Scientist: The target is a winged helix-turn-helix transcriptional regulator from Haloferacales. Its site combines backbone groups that need hydrogen bonds, greasy side chains and charged residues. How does a 75-residue minibinder satisfy them together?

The target sequence: MLQVLSSESAQQILSTLKAKPKTASEIAKSVDQSVQNVSYHLDRLCDAELITPTETWYSEKGTEMTVYALAADRLVVTFEDTTD

The starting binder: SPESVSFEFDLRAFTPGEPVPVIARAPDGSVLNRFGIPTDRLPGESDDEFSQRLLASVQAEVERSLALLAELRRQ

The two are predicted to dock like this:
Amino acid sequence: MLQVLSSESAQQILSTLKAKPKTASEIAKSVDQSVQNVSYHLDRLCDAELITPTETWYSEKGTEMTVYALAADRLVVTFEDTTD
Amino acid sequence: SPESVSFEFDLRAFTPGEPVPVIARAPDGSVLNRFGIPTDRLPGESDDEFSQRLLASVQAEVERSLALLAELRRQ
Repeated sequence: MLQVLSSESAQQILSTLKAKPKTASEIAKSVDQSVQNVSYHLDRLCDAELITPTETWYSEKGTEMTVYALAADRLVVTFEDTTD
Repeated sequence: SPESVSFEFDLRAFTPGEPVPVIARAPDGSVLNRFGIPTDRLPGESDDEFSQRLLASVQAEVERSLALLAELRRQ
């Protein structure tokens, strides 16, 4: 989960999503990276539950456009003591 | 009985290059501690070294938070 944050690209993607939800193309422009590289990190961030798709719609050409947002303002993780 | 602590990572306050702000809470919701989890790679640090340091930081904070919880319950 938190290991995905070891990537500078992933950190930049999370930071740009603080302002508002964005598509992969909007994120790529914001962080000055290829859409392919951004999409790779978006998949990893979604798997880690740090971001979530909020909406999917289709362009005039039928291209799927997914909008991503931070999954929450805060992520809560519970740790149990295994020595009881 | 199992003991637990919850870490609240403040994603909205997250800034690249700065520690992620975290609030550690007891099961009743009371605050045990506040700290930051570093996300900066050190100069010359490999991916594996950074990942292990990040994990160690989280583990250390979990140990500290469980100790604080145990101390409070003894009082």

Colleague: Its first strand pairs with the target's backbone around Leu75 to Phe79. The following loop reaches target Gln11 to Lys18, and the binder's helix lies against target Leu2, Gln3, Ser6 and Phe79. These structures and all binding effects are model predictions, so experiments might show something different.

Scientist: Each mutant is built on the best design so far, the template, and compared with it. What does P2R do, in the binder's opening loop?

Colleague: It is predicted to be neutral. Proline has no lasting contact with the target, and arginine only grazes target Asp81, forming no steady salt bridge. The template keeps Pro2.

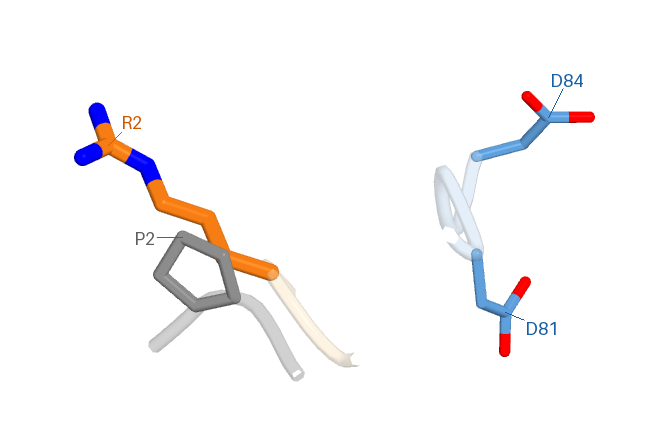
P2R near target Asp81 and Asp84, with the old side chain in gray, the new in orange and target residues in blue. Here and below, any dashes link polar atoms that lie close in one sampled model; the text goes by what most predictions agree on, which may be fewer bonds.

Scientist: And I23A, in the second strand?

Colleague: The mutant ranks about level, so Ile23 stays. Isoleucine merely brushes target Arg74, and alanine gives up that touch, which apparently contributes little.

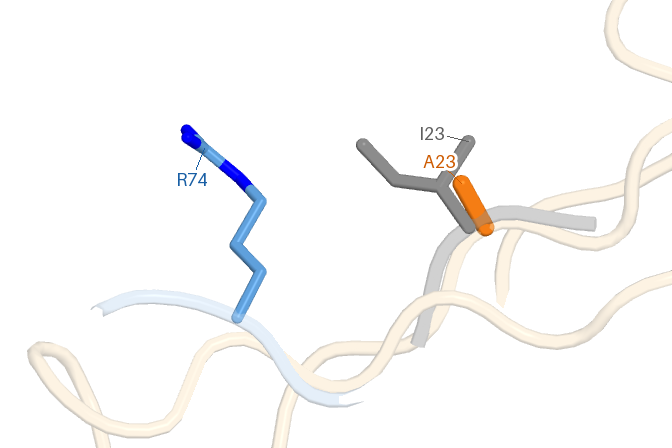
I23A beside target Arg74.

Scientist: What about S6T, in the first strand?

Colleague: The prediction hardly moves. Serine and threonine both hydrogen-bond to target Thr78, and the added methyl group brings no evident advantage. The binder keeps serine.

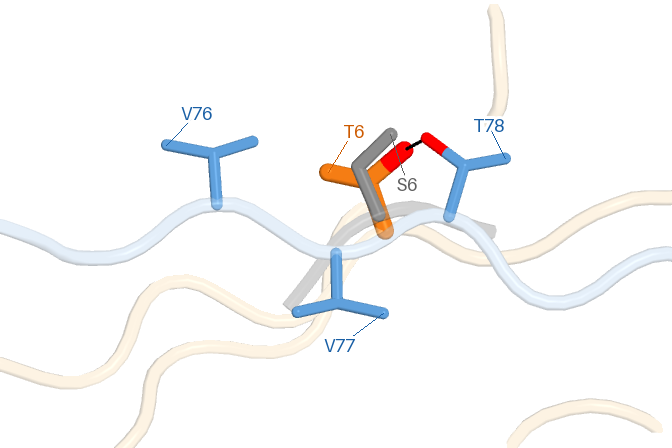
S6T with target Val76, Val77 and Thr78.

Scientist: How does F14R fare, in the loop after that strand?

Colleague: It comes out behind in the prediction and is dropped. Binder Phe14 rests against target Gln11 and Leu14, while its backbone hydrogen-bonds to Lys18. The mutant has no reliable modelled placement, so I can only infer that a flexible, charged chain replaces the ring poorly.

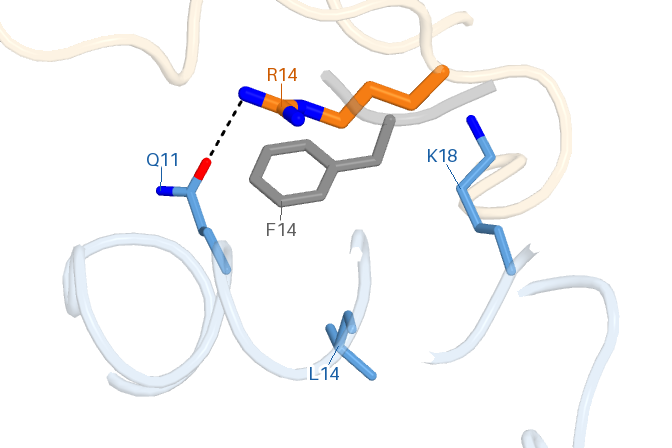
F14R with target Gln11, Leu14 and Lys18.

Scientist: And F9W, in the first strand?

Colleague: That mutant is a poorer predicted binder. Binder Phe9 nestles among target Leu2, Leu75 and Val77 and pairs with the backbone of Leu75. Tryptophan may be too bulky for that hydrophobic space, though its position is too uncertain to tell. Phe9 remains.

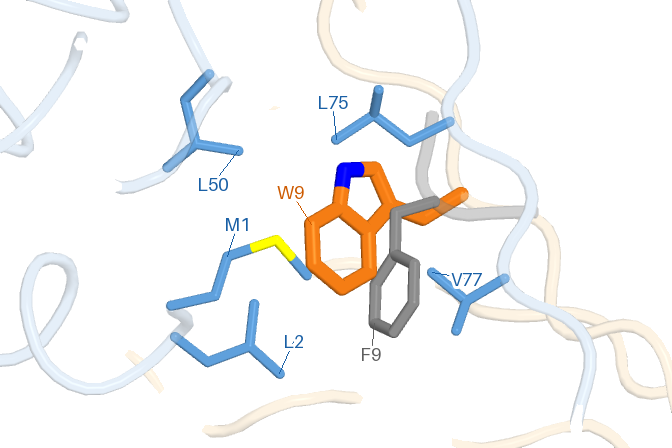
F9W among target Met1, Leu2, Leu50, Leu75 and Val77.

Scientist: What happens with F7R, on the same strand?

Colleague: It ranks far lower and is set aside. Binder Phe7 pairs with the backbone of target Val77 and leans on Phe79. The arginine mutant cannot be placed with confidence, but losing an aromatic partner for Phe79 and bringing charge to a nonpolar surface are plausible costs.

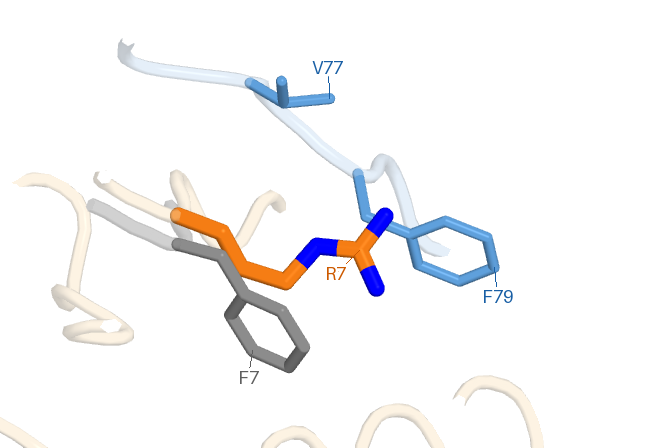
F7R beside target Val77 and Phe79.

Scientist: What about V20M, in the second strand?

Colleague: It comes out ahead in the prediction, and Met20 enters the template. Both valine and methionine only skim target Leu5. A longer, flexible hydrophobic chain might fill space better, but the contacts do not explain the gain.

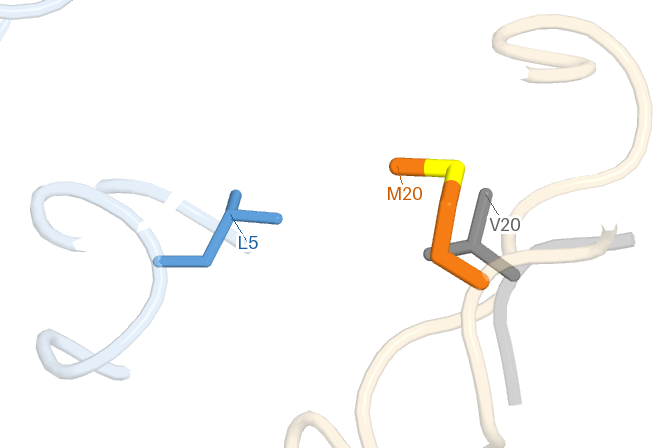
V20M near target Leu5.

Scientist: And F50Y, in the binder's helix?

Colleague: This swap is predicted to be beneficial and is carried forward with Met20. Phenylalanine lies against target Ser6, whereas tyrosine reaches Gln3 too. A ring bearing a hydroxyl may suit these polar neighbours. Elsewhere, binder Asp40 gains a hydrogen bond to target Gln11, binder Thr39 bonds to that glutamine through its side chain instead of its backbone, and the backbone of binder Arg12 gains a bond to target Lys18.

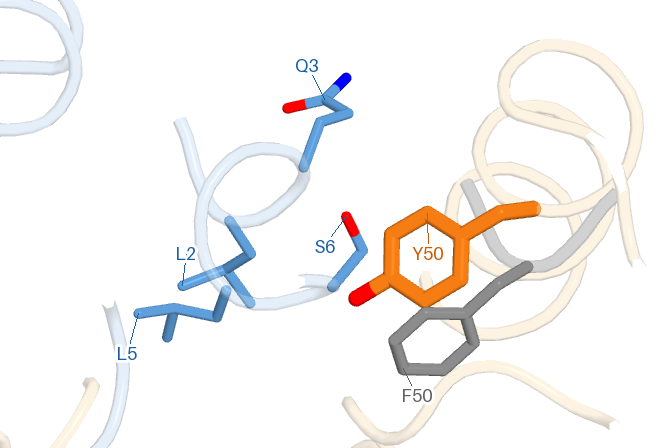
F50Y with target Leu2, Gln3, Leu5 and Ser6.

Scientist: What does R12E do, in the loop after the first strand?

Colleague: It is predicted to be strongly deleterious, so Arg12 stays. Arginine forms a salt bridge with target Asp73, packs against it and pairs with its backbone, besides hydrogen-bonding to target Lys18. Glutamate retains only a bond from its backbone to Lys18. Repulsion from Asp73 probably unsettles the loop, and the strand changes too, with binder Phe9 losing target Met1 and Val77.

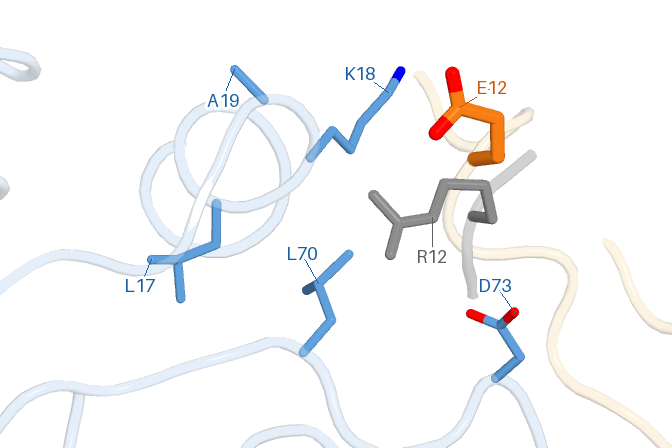
R12E with target Lys18, Leu70 and Asp73.

Scientist: And D40Y, in the loop before the helix?

Colleague: It ranks about the same, and Asp40 is retained. Aspartate's hydrogen bond to target Gln11 gives way to glancing contacts with Leu5 and Gln11. Binder Thr39 also loses its bond to Gln11 but settles against target Leu2, which may compensate.

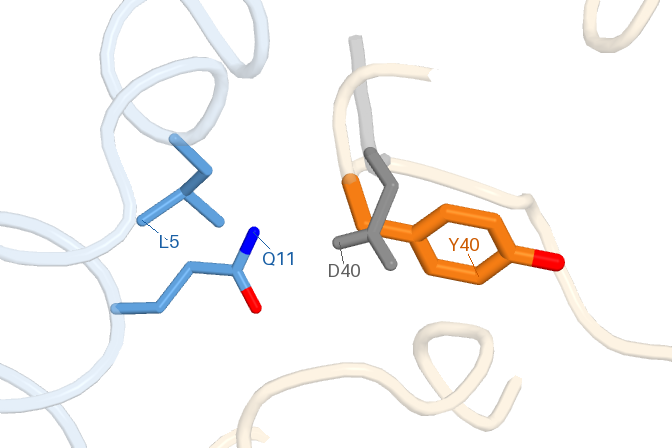
D40Y near target Leu5 and Gln11.

Scientist: Back at binder position 14, how does F14V do?

Colleague: It falls far behind in the prediction. Valine still touches target Gln11, but loses the packing against Leu14 and the backbone bond to Lys18. Binder Arg12 also loses its backbone pairing with target Asp73. Since arginine ranks lower here too, the broad ring of Phe14 seems to help seat this loop, and the template keeps it.

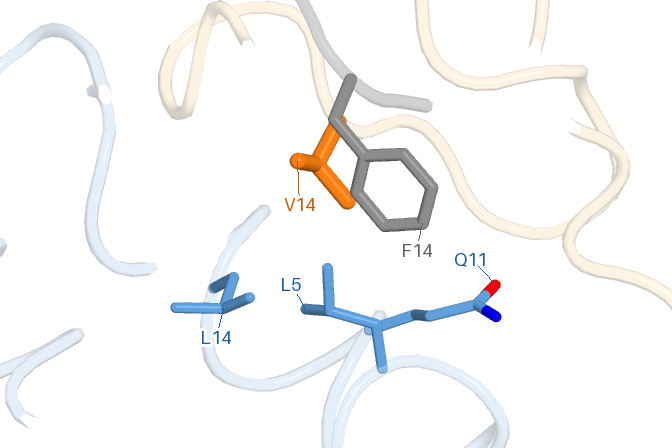
F14V with target Leu5, Gln11 and Leu14.

Scientist: What about R41Q, in the loop before the helix?

Colleague: The predicted effect is neutral, leaving Arg41 in place. Arginine hydrogen-bonds to target Ser6, while glutamine lies against that serine and bonds to it backbone to backbone. The positive charge appears dispensable here.

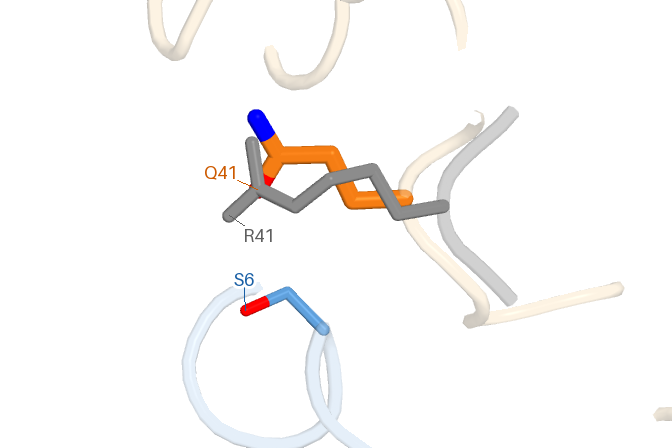
R41Q beside target Ser6.

Scientist: And L66E, farther along the helix?

Colleague: The mutant is a better predicted binder, so Glu66 joins Met20 and Tyr50 in the template. Leucine sits against target Asp81, whereas glutamate has no persistent target contact. The binder's opening loop releases its contacts with target Phe79 to Asp81, while binder Phe9 gains target Leu50 and Phe79, and binder Glu8 gains target Val76. The benefit may come indirectly from this repacking, since glutamate's own contacts cannot account for it.

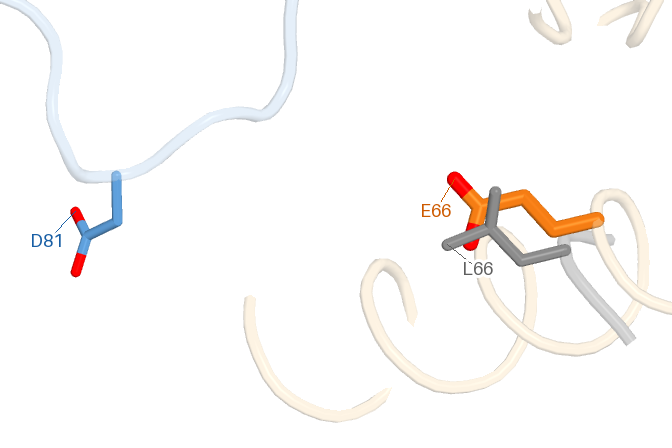
L66E near target Asp81.

Scientist: How does F7L fare, back in the first strand?

Colleague: It ranks much lower, so Phe7 stays. Leucine preserves both the backbone pairing with target Val77 and the contact with Phe79, so those contacts alone do not explain the drop. Nearby, target Leu50 exchanges binder Phe9 for Leu11, which loses target Leu70. Together with F7R, this suggests that aromatic shape matters beyond simple hydrophobicity.

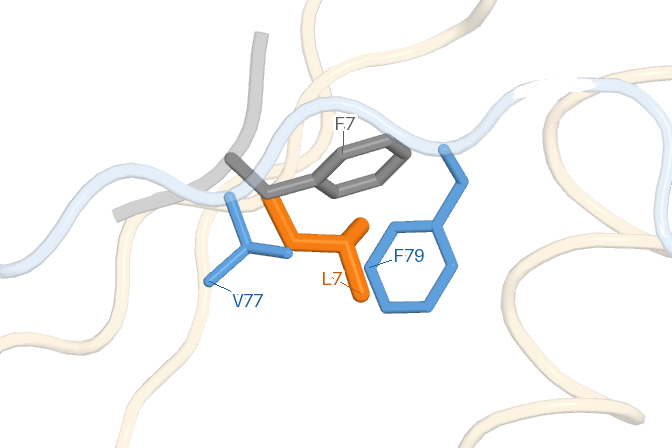
F7L beside target Val77 and Phe79.

Scientist: What does L54F do, in the helix?

Colleague: It comes out about even in the prediction. Leucine contacts target Leu2, while phenylalanine meets Leu5 and Ser6 as the binder shifts position. Binder Met20 now packs against target Leu5, and binder Phe9 trades target Leu50 and Phe79 for Leu75. The larger ring seems to be accommodated without net gain, and Leu54 remains.

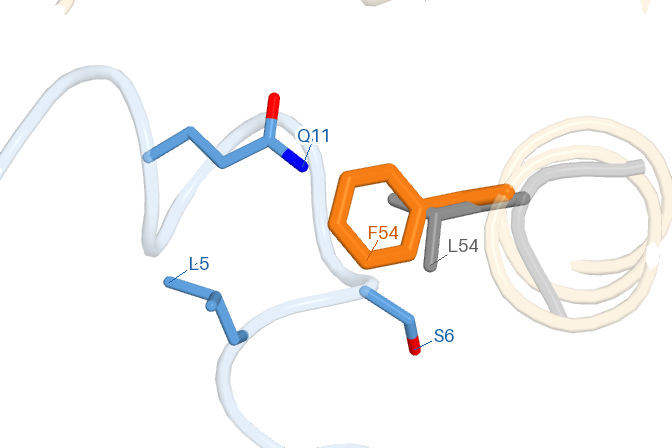
L54F with target Leu5, Ser6 and Gln11, the old binder superimposed on the new pose.

Scientist: And D10S, in the first strand?

Colleague: That swap is predicted to be deleterious and is not kept. Binder Asp10 lies against target Arg74 and forms a salt bridge with it, while serine only brushes Asp73 and Arg74. Losing the charge pair is the likeliest cause, although binder Phe9 also slips away from target Leu50 and Phe79.

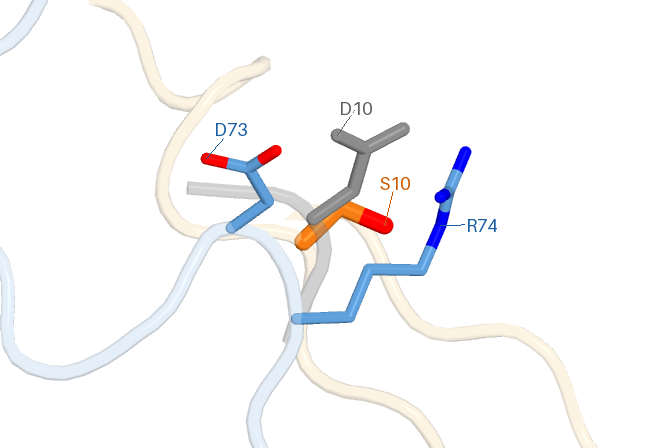
D10S with target Asp73 and Arg74.

Scientist: Which design ranks highest overall?

Colleague: The one carrying V20M/F50Y/L66E. It ranks far higher than the start, and its interface is predicted with confidence.

Its sequence: SPESVSFEFDLRAFTPGEPMPVIARAPDGSVLNRFGIPTDRLPGESDDEYSQRLLASVQAEVERSEALLAELRRQ

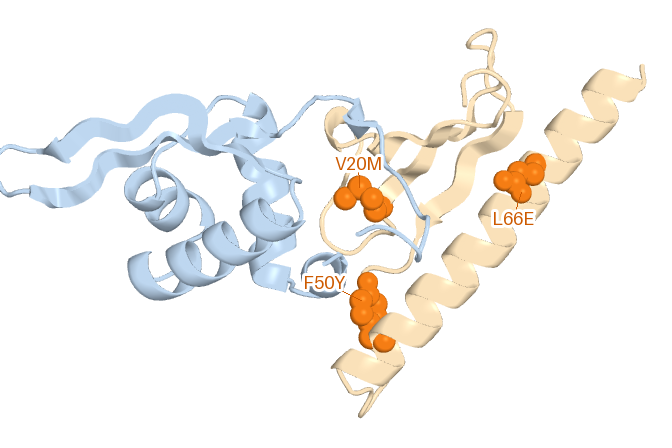
The whole final complex, with the target in pale blue, the binder in pale orange and the V20M/F50Y/L66E side chains as orange spheres.

Scientist: So what does this target want from a binder?

Colleague: The predictions favor backbone pairing along target Asp73, Leu75 and Val77, supported by phenylalanines. Binder Phe7 meets target Phe79, Phe9 sits among target Leu2, Leu50 and Val77, and Phe14 covers target Gln11 and Leu14. They also favor complementary charges, with binder Asp10 facing target Arg74 and binder Arg12 facing target Asp73. Around that core, the binder ranks higher with methionine at 20, tyrosine at 50 and glutamate at 66, though the reasons are less certain.

Binder positions 2, 6, 23, 40, 41 and 54 tolerate the swap tried at each. The predictions argue against replacing the rings at 7 or 14 with arginine or a smaller aliphatic chain, enlarging the ring at 9, removing the negative charge at 10, or reversing the positive charge at 12.